User: The target is the transcriptional repressor NrdR from Coxiella burnetii: MYCPFCNAEDTKVIDSRLVEEGTQVRRRRECLKCQERFTTFETAELNLPRIIKRDGRRSAFDEEKLRAGLLKALEKRPISTEQIETAVQRIIHKLRARGECEVSSQWLGELVMDELRALDEVAYVRFASVYRSFQDINAFRDEIRRLQKQQKKSHDK

The starting design is a 64-residue minibinder: SFEARARRFIVAFLQMVEEEAARRRRELGGEDAEEEEREIQIQLDLARDLVEDGDGGIYLYRNL

The two are predicted to dock like this:
């Protein structure tokens, strides 16, 4: 960690303590170059990344919008609220695990595609038609035919 | 507009599936006709669902 006084890279920890009911680590550091001492606080990074929209704008990730969107895409489908919440939590986990301060809406869209494919073929097609609709109608048809072949194999058992 | 393009794509897809279904149905007549008709109907039902209930997909996309 850089010294905030002389910008040297070499600082050492001389004391560490749990504070704020165990949610933070308070550290005393000493710079090896200028010998100034300073205090740092270390906490878990729970912030979700911002979403880089297709037009280049940044917006905050909004869990409630994601949940509402999944509910709407799964409208009239035999998928429980519990299943939808599990999918939302998996997406959030992957966003956090990536560890980036920003992610593209395209990357988020691929996570959503994966969750819908596992939940319900019809809802997957509803979303995929928009997500891929600006590129190739024949590729979309071929994707649907592949999904239908998978569904036929599952039904045979 | 984005929504208008998305809806045009969905309508175009339904038209393609309907034309394909009509062509395949004109060729029915063998012992495979029952299975072929079932596959045709599944594809038609999916494309019609997309036109009737695909707005949820548009809504989800806008919220990403």
């Amino acid at each position: 960690m850089y010294c905030p006084f002389c910008n040297a890279e070499d600082t050492k920890v001389i004391d560490s303590r749990l504070v704020e009911e165990g949610t933070q680590v308070r550290r005393r550091r000493e710079c090896l170059k200028c010998q100034e001492r300073f205090t740092t606080f270390e906490t878990a990074e729970l912030n979700l990344p911002r979403i880089i929209k297709r037009d280049g704008r940044r917006s905050a990730f909004d869990e409630e919008k994601l949940r509402a969107g999944l509910l709407k895409a799964l409208e009239k489908r035999p998928i429980s609220t519990e299943q939808i919440e599990t999918a939302v939590q998996r997406i959030i986990h992957k966003l956090r695990a990536r560890g980036e301060c920003e992610v593209s809406s395209q990357w988020l869209g691929e996570l959503v595609m994966d969750e819908l494919r596992a939940l319900d073929e019809v809802a997957y097609v509803r979303f995929a038609s928009v997500y891929r609709s600006f590129q190739d109608i024949n590729a979309f048809r071929d994707e649907i035919r592949r999904l239908q072949k998978q569904q036929k194999k599952s039904h045979d058992k | 507009s984005f929504e208008a393009r998305a809806r045009r794509f969905i309508v175009a897809f339904l038209q393609m599936v309907e034309e394909e279904a009509a062509r395949r149905r004109r060729e029915l007549g063998g012992e495979d006709a029952e299975e072929e008709e079932r596959e045709i109907q599944i594809q038609l039902d999916l494309a019609r669902d997309l036109v009737e209930d695909g707005d949820g997909g548009i809504y989800l996309y806008r919220n990403l």

Where do they meet?

Model: Binder helix 1 lies against the target's Ile137 and Phe140, helix 2 runs past Val122 and Arg126, and helix 3 and the tail reach Gly69, Val112 and Phe127. Several lysines and arginines border this hydrophobic surface. All structures and binding changes here are computed predictions, not laboratory measurements.

User: Taking the best design so far as the reference, what does E35D+D53Y do?

Model: Predicted affinity increases, and this mutant becomes the reference. Binder Tyr53 gives up aspartate's salt bridge to target Lys76 but rests against Glu75, Lys76 and Arg126. Binder position 35 loses its bridge to target Lys152. The ring's broader contact may explain the gain, though neither mutation is isolated.

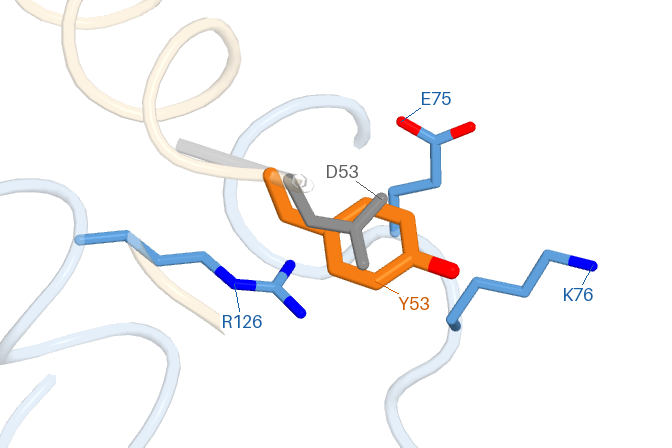
D53Y beside target Glu75, Lys76 and Arg126, with the old side chain gray, the new one orange and target residues blue. These views use one predicted model apiece and draw its polar contacts as dashes; the discussion ignores those that don't recur across predictions.

User: What about F9Y+Q43L?

Model: Predicted binding is reduced. Binder Leu43 gains contact with target Phe140, Arg141 and Ile144, but Tyr9 leaves the patch that phenylalanine covers, target Phe134, Ile137 and Phe140. Its hydroxyl may suit that nonpolar surface poorly.

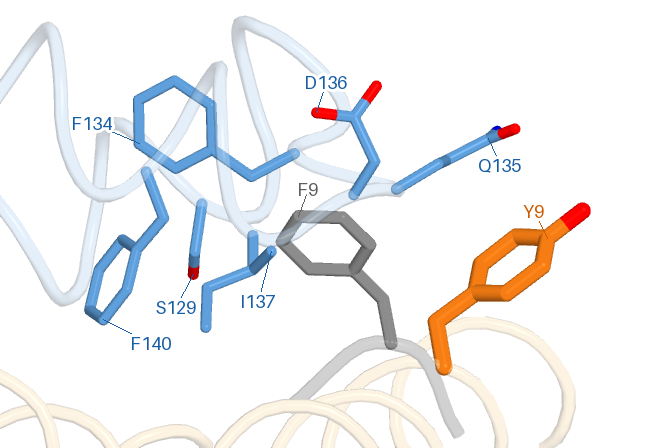
F9Y with target Phe134, Gln135, Ile137 and Phe140.

User: And F13I+N63D?

Model: Predicted affinity probably decreases, so the reference stays. Binder Phe13 spans target Ile137, Phe140, Arg141 and Ile144, whereas the smaller isoleucine reaches only Phe140. Binder Asp63 remains against target Lys65, with a hydrogen bond to Lys53 replacing the one to Lys65. Either mutation could contribute.

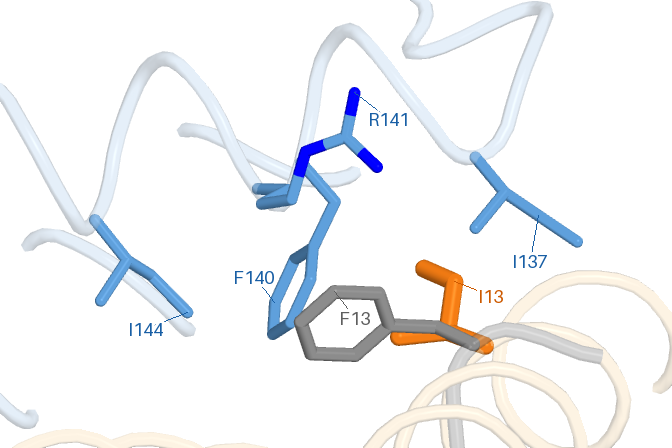
F13I with target Ile137, Phe140, Arg141 and Ile144.

User: How does Y53G+G57A fare?

Model: It is predicted to destabilize the complex greatly. Glycine removes the binder ring lying against target Glu75, Lys76 and Arg126, while Ala57 puts a methyl group against that arginine. Lost packing, crowding or both could be responsible.

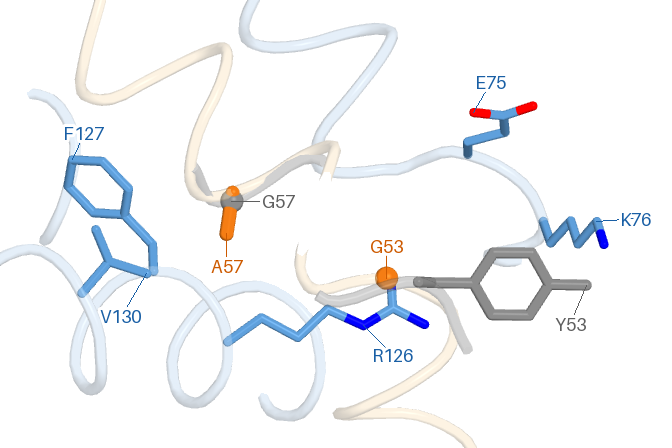
Y53G and G57A with target Glu75, Lys76, Arg126 and Val130.

User: What happens with D49G+I58V?

Model: Predicted affinity decreases sharply. Binder position 49 loses its salt bridge to target Arg126 and its contact with Val122, and glycine may also loosen the helix. The binder's shorter Val58 only grazes target Val130.

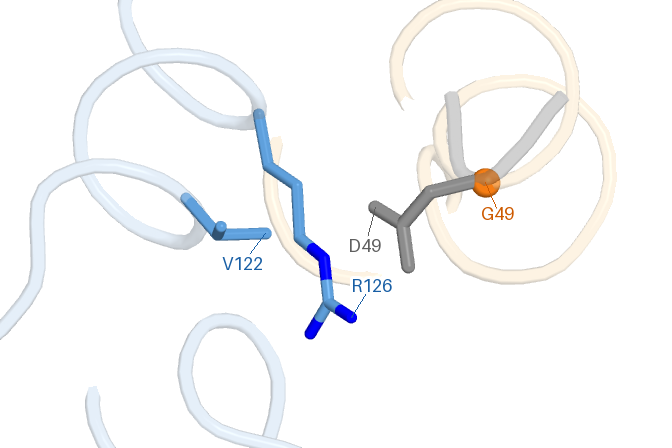
D49G with target Val122 and Arg126.

User: And with F2R+F9L?

Model: Predicted binding is improved, and both mutations are carried forward. Binder Arg2 keeps the contact with target Val130 and adds hydrogen bonds to the backbone of Val130 and Tyr131, despite the nearby positive charge of Arg54. Binder Leu9 still covers target Phe134, Ile137 and Phe140, so that patch seems not to require a ring. The added bonds are a plausible source of the gain.

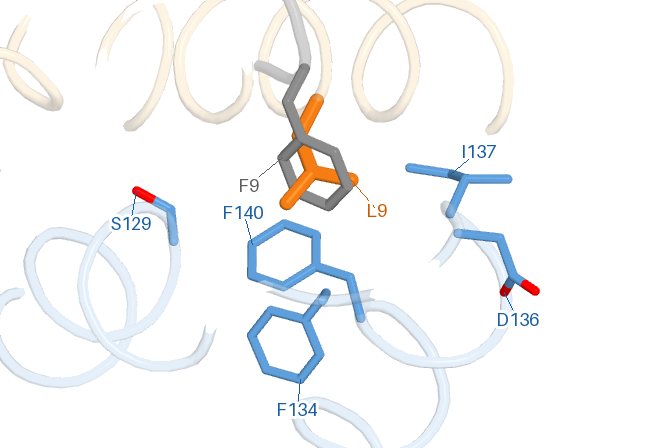
F9L with target Phe134, Ile137 and Phe140.

User: What does L9Y+I58V do?

Model: This pair is predicted to diminish binding. Binder Tyr9 keeps leucine's partners and adds target Asp136, and Val58 still meets target Val130, so their own contacts don't explain the drop. Elsewhere, binder Phe13 loses target Ile137 and binder Leu46 loses target Val125, suggesting a shifted fit.

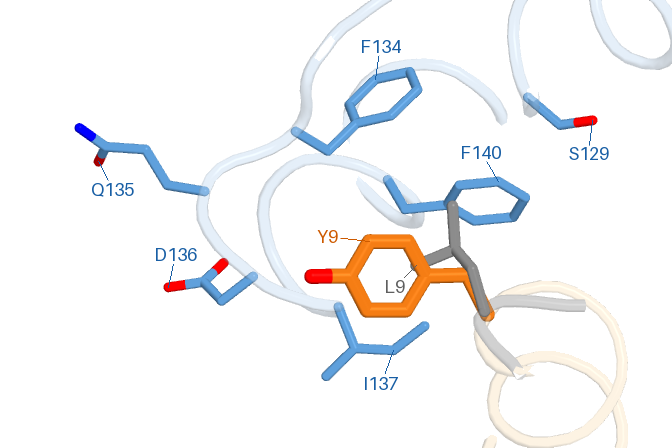
L9Y with target Phe134, Asp136, Ile137 and Phe140.

User: How about Y53G+I58V?

Model: Predicted binding is essentially unchanged, and the reference stays. Binder Gly53 only brushes target Arg126, while Val58 holds on to target Val130. New contacts, including binder Ala12 with target Ile137, may offset the missing ring. This casts suspicion on G57A and D49G in the earlier large losses, although those arise on a different reference.

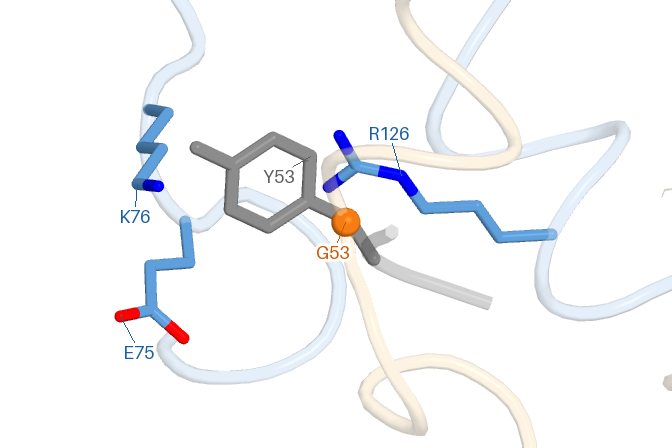
Y53G with target Glu75, Lys76 and Arg126.

User: What is the effect of A6L+F13I?

Model: Predicted affinity decreases. Binder Ile13 again retains only target Phe140. Binder Leu6 touches target Val130 as alanine does, but Arg2, a helical turn away, loses its hydrogen bonds to the target backbone. Both lost coverage at 13 and added bulk at 6 may matter.

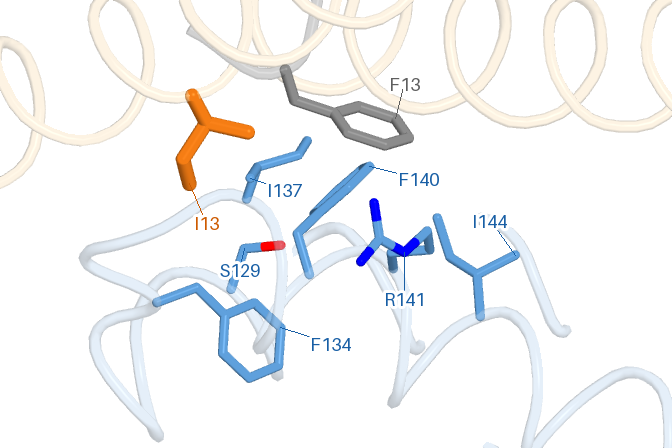
F13I with target Ile137, Phe140, Arg141 and Ile144.

User: And A6I+I10K+Y53S?

Model: Predicted binding is severely reduced. The mutant cannot be placed reliably on the target, so its contacts are unknown. In the reference, binder Ala6 and Ile10 sit against target Val130 and Ser129, respectively, where extra bulk or charge might be hard to accommodate.

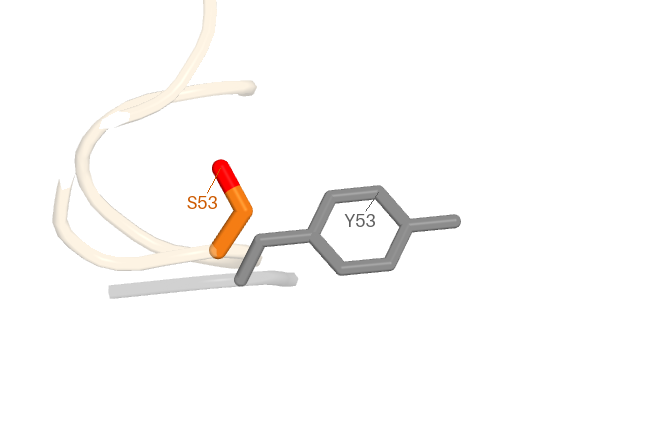
Y53S, with the old binder overlaid on the new pose and no target residue near enough to draw.

User: What about R38A+G54E+L64Y?

Model: These mutations are predicted to destabilize the complex strongly, leaving the binder's placement uncertain. In the reference, binder Leu64 nestles against target Leu108, Val112 and Phe127, where tyrosine may be too large. The binder's loop may also need the flexibility of Gly54, while its Arg38 has no lasting target contact to lose.

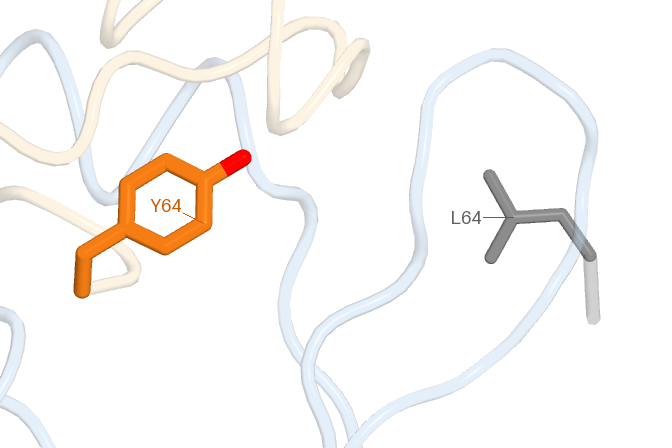
L64Y, with the old binder superimposed on the new pose and no target residue within drawing range.

User: How does R2Y+A6V compare?

Model: Predicted affinity stays about level, so neither mutation is kept. Binder Tyr2 preserves the hydrogen bond to the target's Val130 backbone and swaps Tyr131 for Ser133 as a partner, perhaps an even trade. Binder Val6 maintains the contact with target Val130.

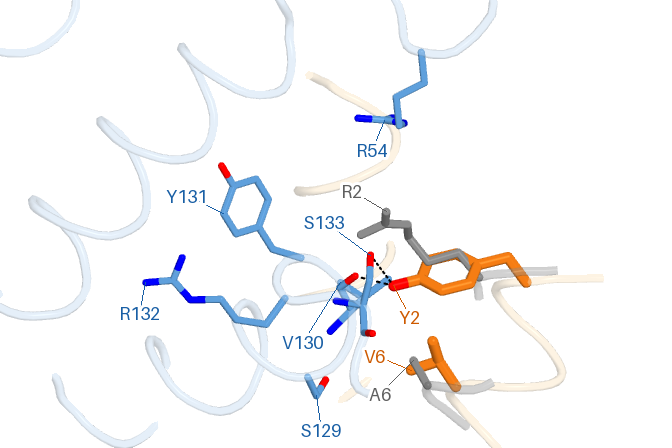
R2Y and A6V with target Val130, Tyr131 and Ser133.

User: And Y61E+N63E?

Model: The pair is predicted to diminish binding. Binder Glu61 forms a salt bridge with target Arg54, but also puts a charge where the aromatic ring meets Phe127, Val130 and Tyr131. Binder Glu63 lacks asparagine's hydrogen bond to the target's Lys65 backbone. The new bridge apparently cannot repay these costs.

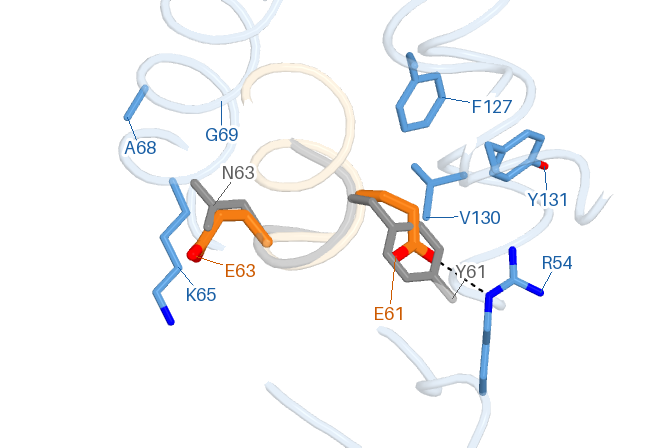
Y61E and N63E with target Arg54, Lys65, Phe127, Val130 and Tyr131.

User: What does L46F+D49F+Y53G do?

Model: It is predicted to boost binding and becomes the reference. Binder Phe46 keeps target Val122, Val125 and Ile144 and adds Glu121. Binder Phe49 lies against target Arg77 and Val122, with a backbone hydrogen bond to Arg126 in place of the salt bridge. The new rings plausibly outweigh the loss of binder Tyr53, though their separate shares are unknown.

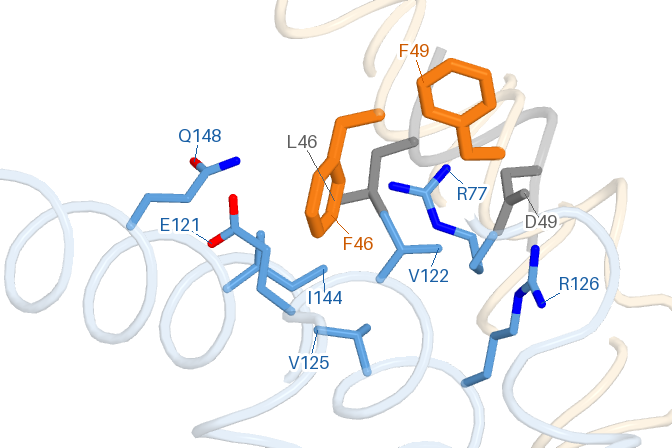
L46F and D49F with target Arg77, Glu121, Val122, Val125, Arg126 and Ile144.

User: What about R2H+L9I?

Model: Predicted binding is reduced. Binder His2 makes hydrogen bonds to target Val130 and Ser133 but not Tyr131, and binder Ile9 loses target Phe134. Since tyrosine at position 2 makes a similar trade without evident cost, isoleucine's different branching is a reasonable but unproven suspect.

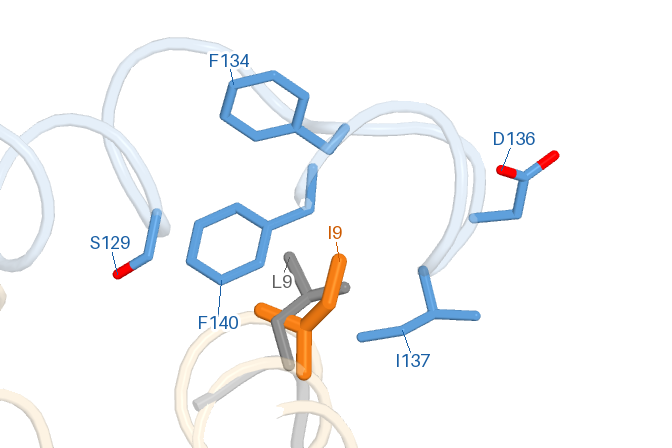
L9I with target Phe134, Ile137 and Phe140.

User: Which design is best overall?

Model: The one carrying F2R+F9L+E35D+L46F+D49F+D53G relative to the start, with a confidently modelled interface and greatly improved predicted binding: SREARARRLIVAFLQMVEEEAARRRRELGGEDAEDEEREIQIQLDFARFLVEGGDGGIYLYRNL

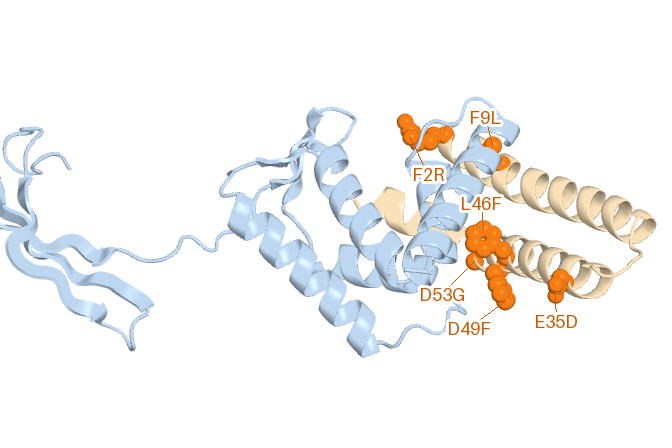
The whole final complex, with the target pale blue, the binder pale orange and side chains that differ from the start as orange spheres.

User: What does this target want from a binder?

Model: The predictions favor broad hydrophobic coverage edged with hydrogen bonds, though each position's preference is inferred from combined mutations.

On binder helix 1, they favor a hydrogen-bond donor such as Arg2 or Tyr2 for the target backbone around Val130, with Leu9 and Phe13 covering the target's Ile137 and Phe140 patch. On helix 2, they favor Phe46 and Phe49 around target Val122, and a ring at 53 is then unnecessary. At the binder's C-terminal end, they support keeping aromatic Tyr61 and aliphatic Leu64 against target Phe127. Binder Tyr59 and Leu60 also line the interface, but no mutant tests them.

The predictions disfavor mutants with tyrosine or isoleucine at binder position 9, isoleucine at 13, glycine at 49, or side chains larger than valine at 6. The same goes for those with lysine at 10, glutamates at 61 and 63, tyrosine at 64, or replacements for Gly54 or Gly57. Despite the site's positive rim, a close nonpolar fit appears to count for more than added salt bridges.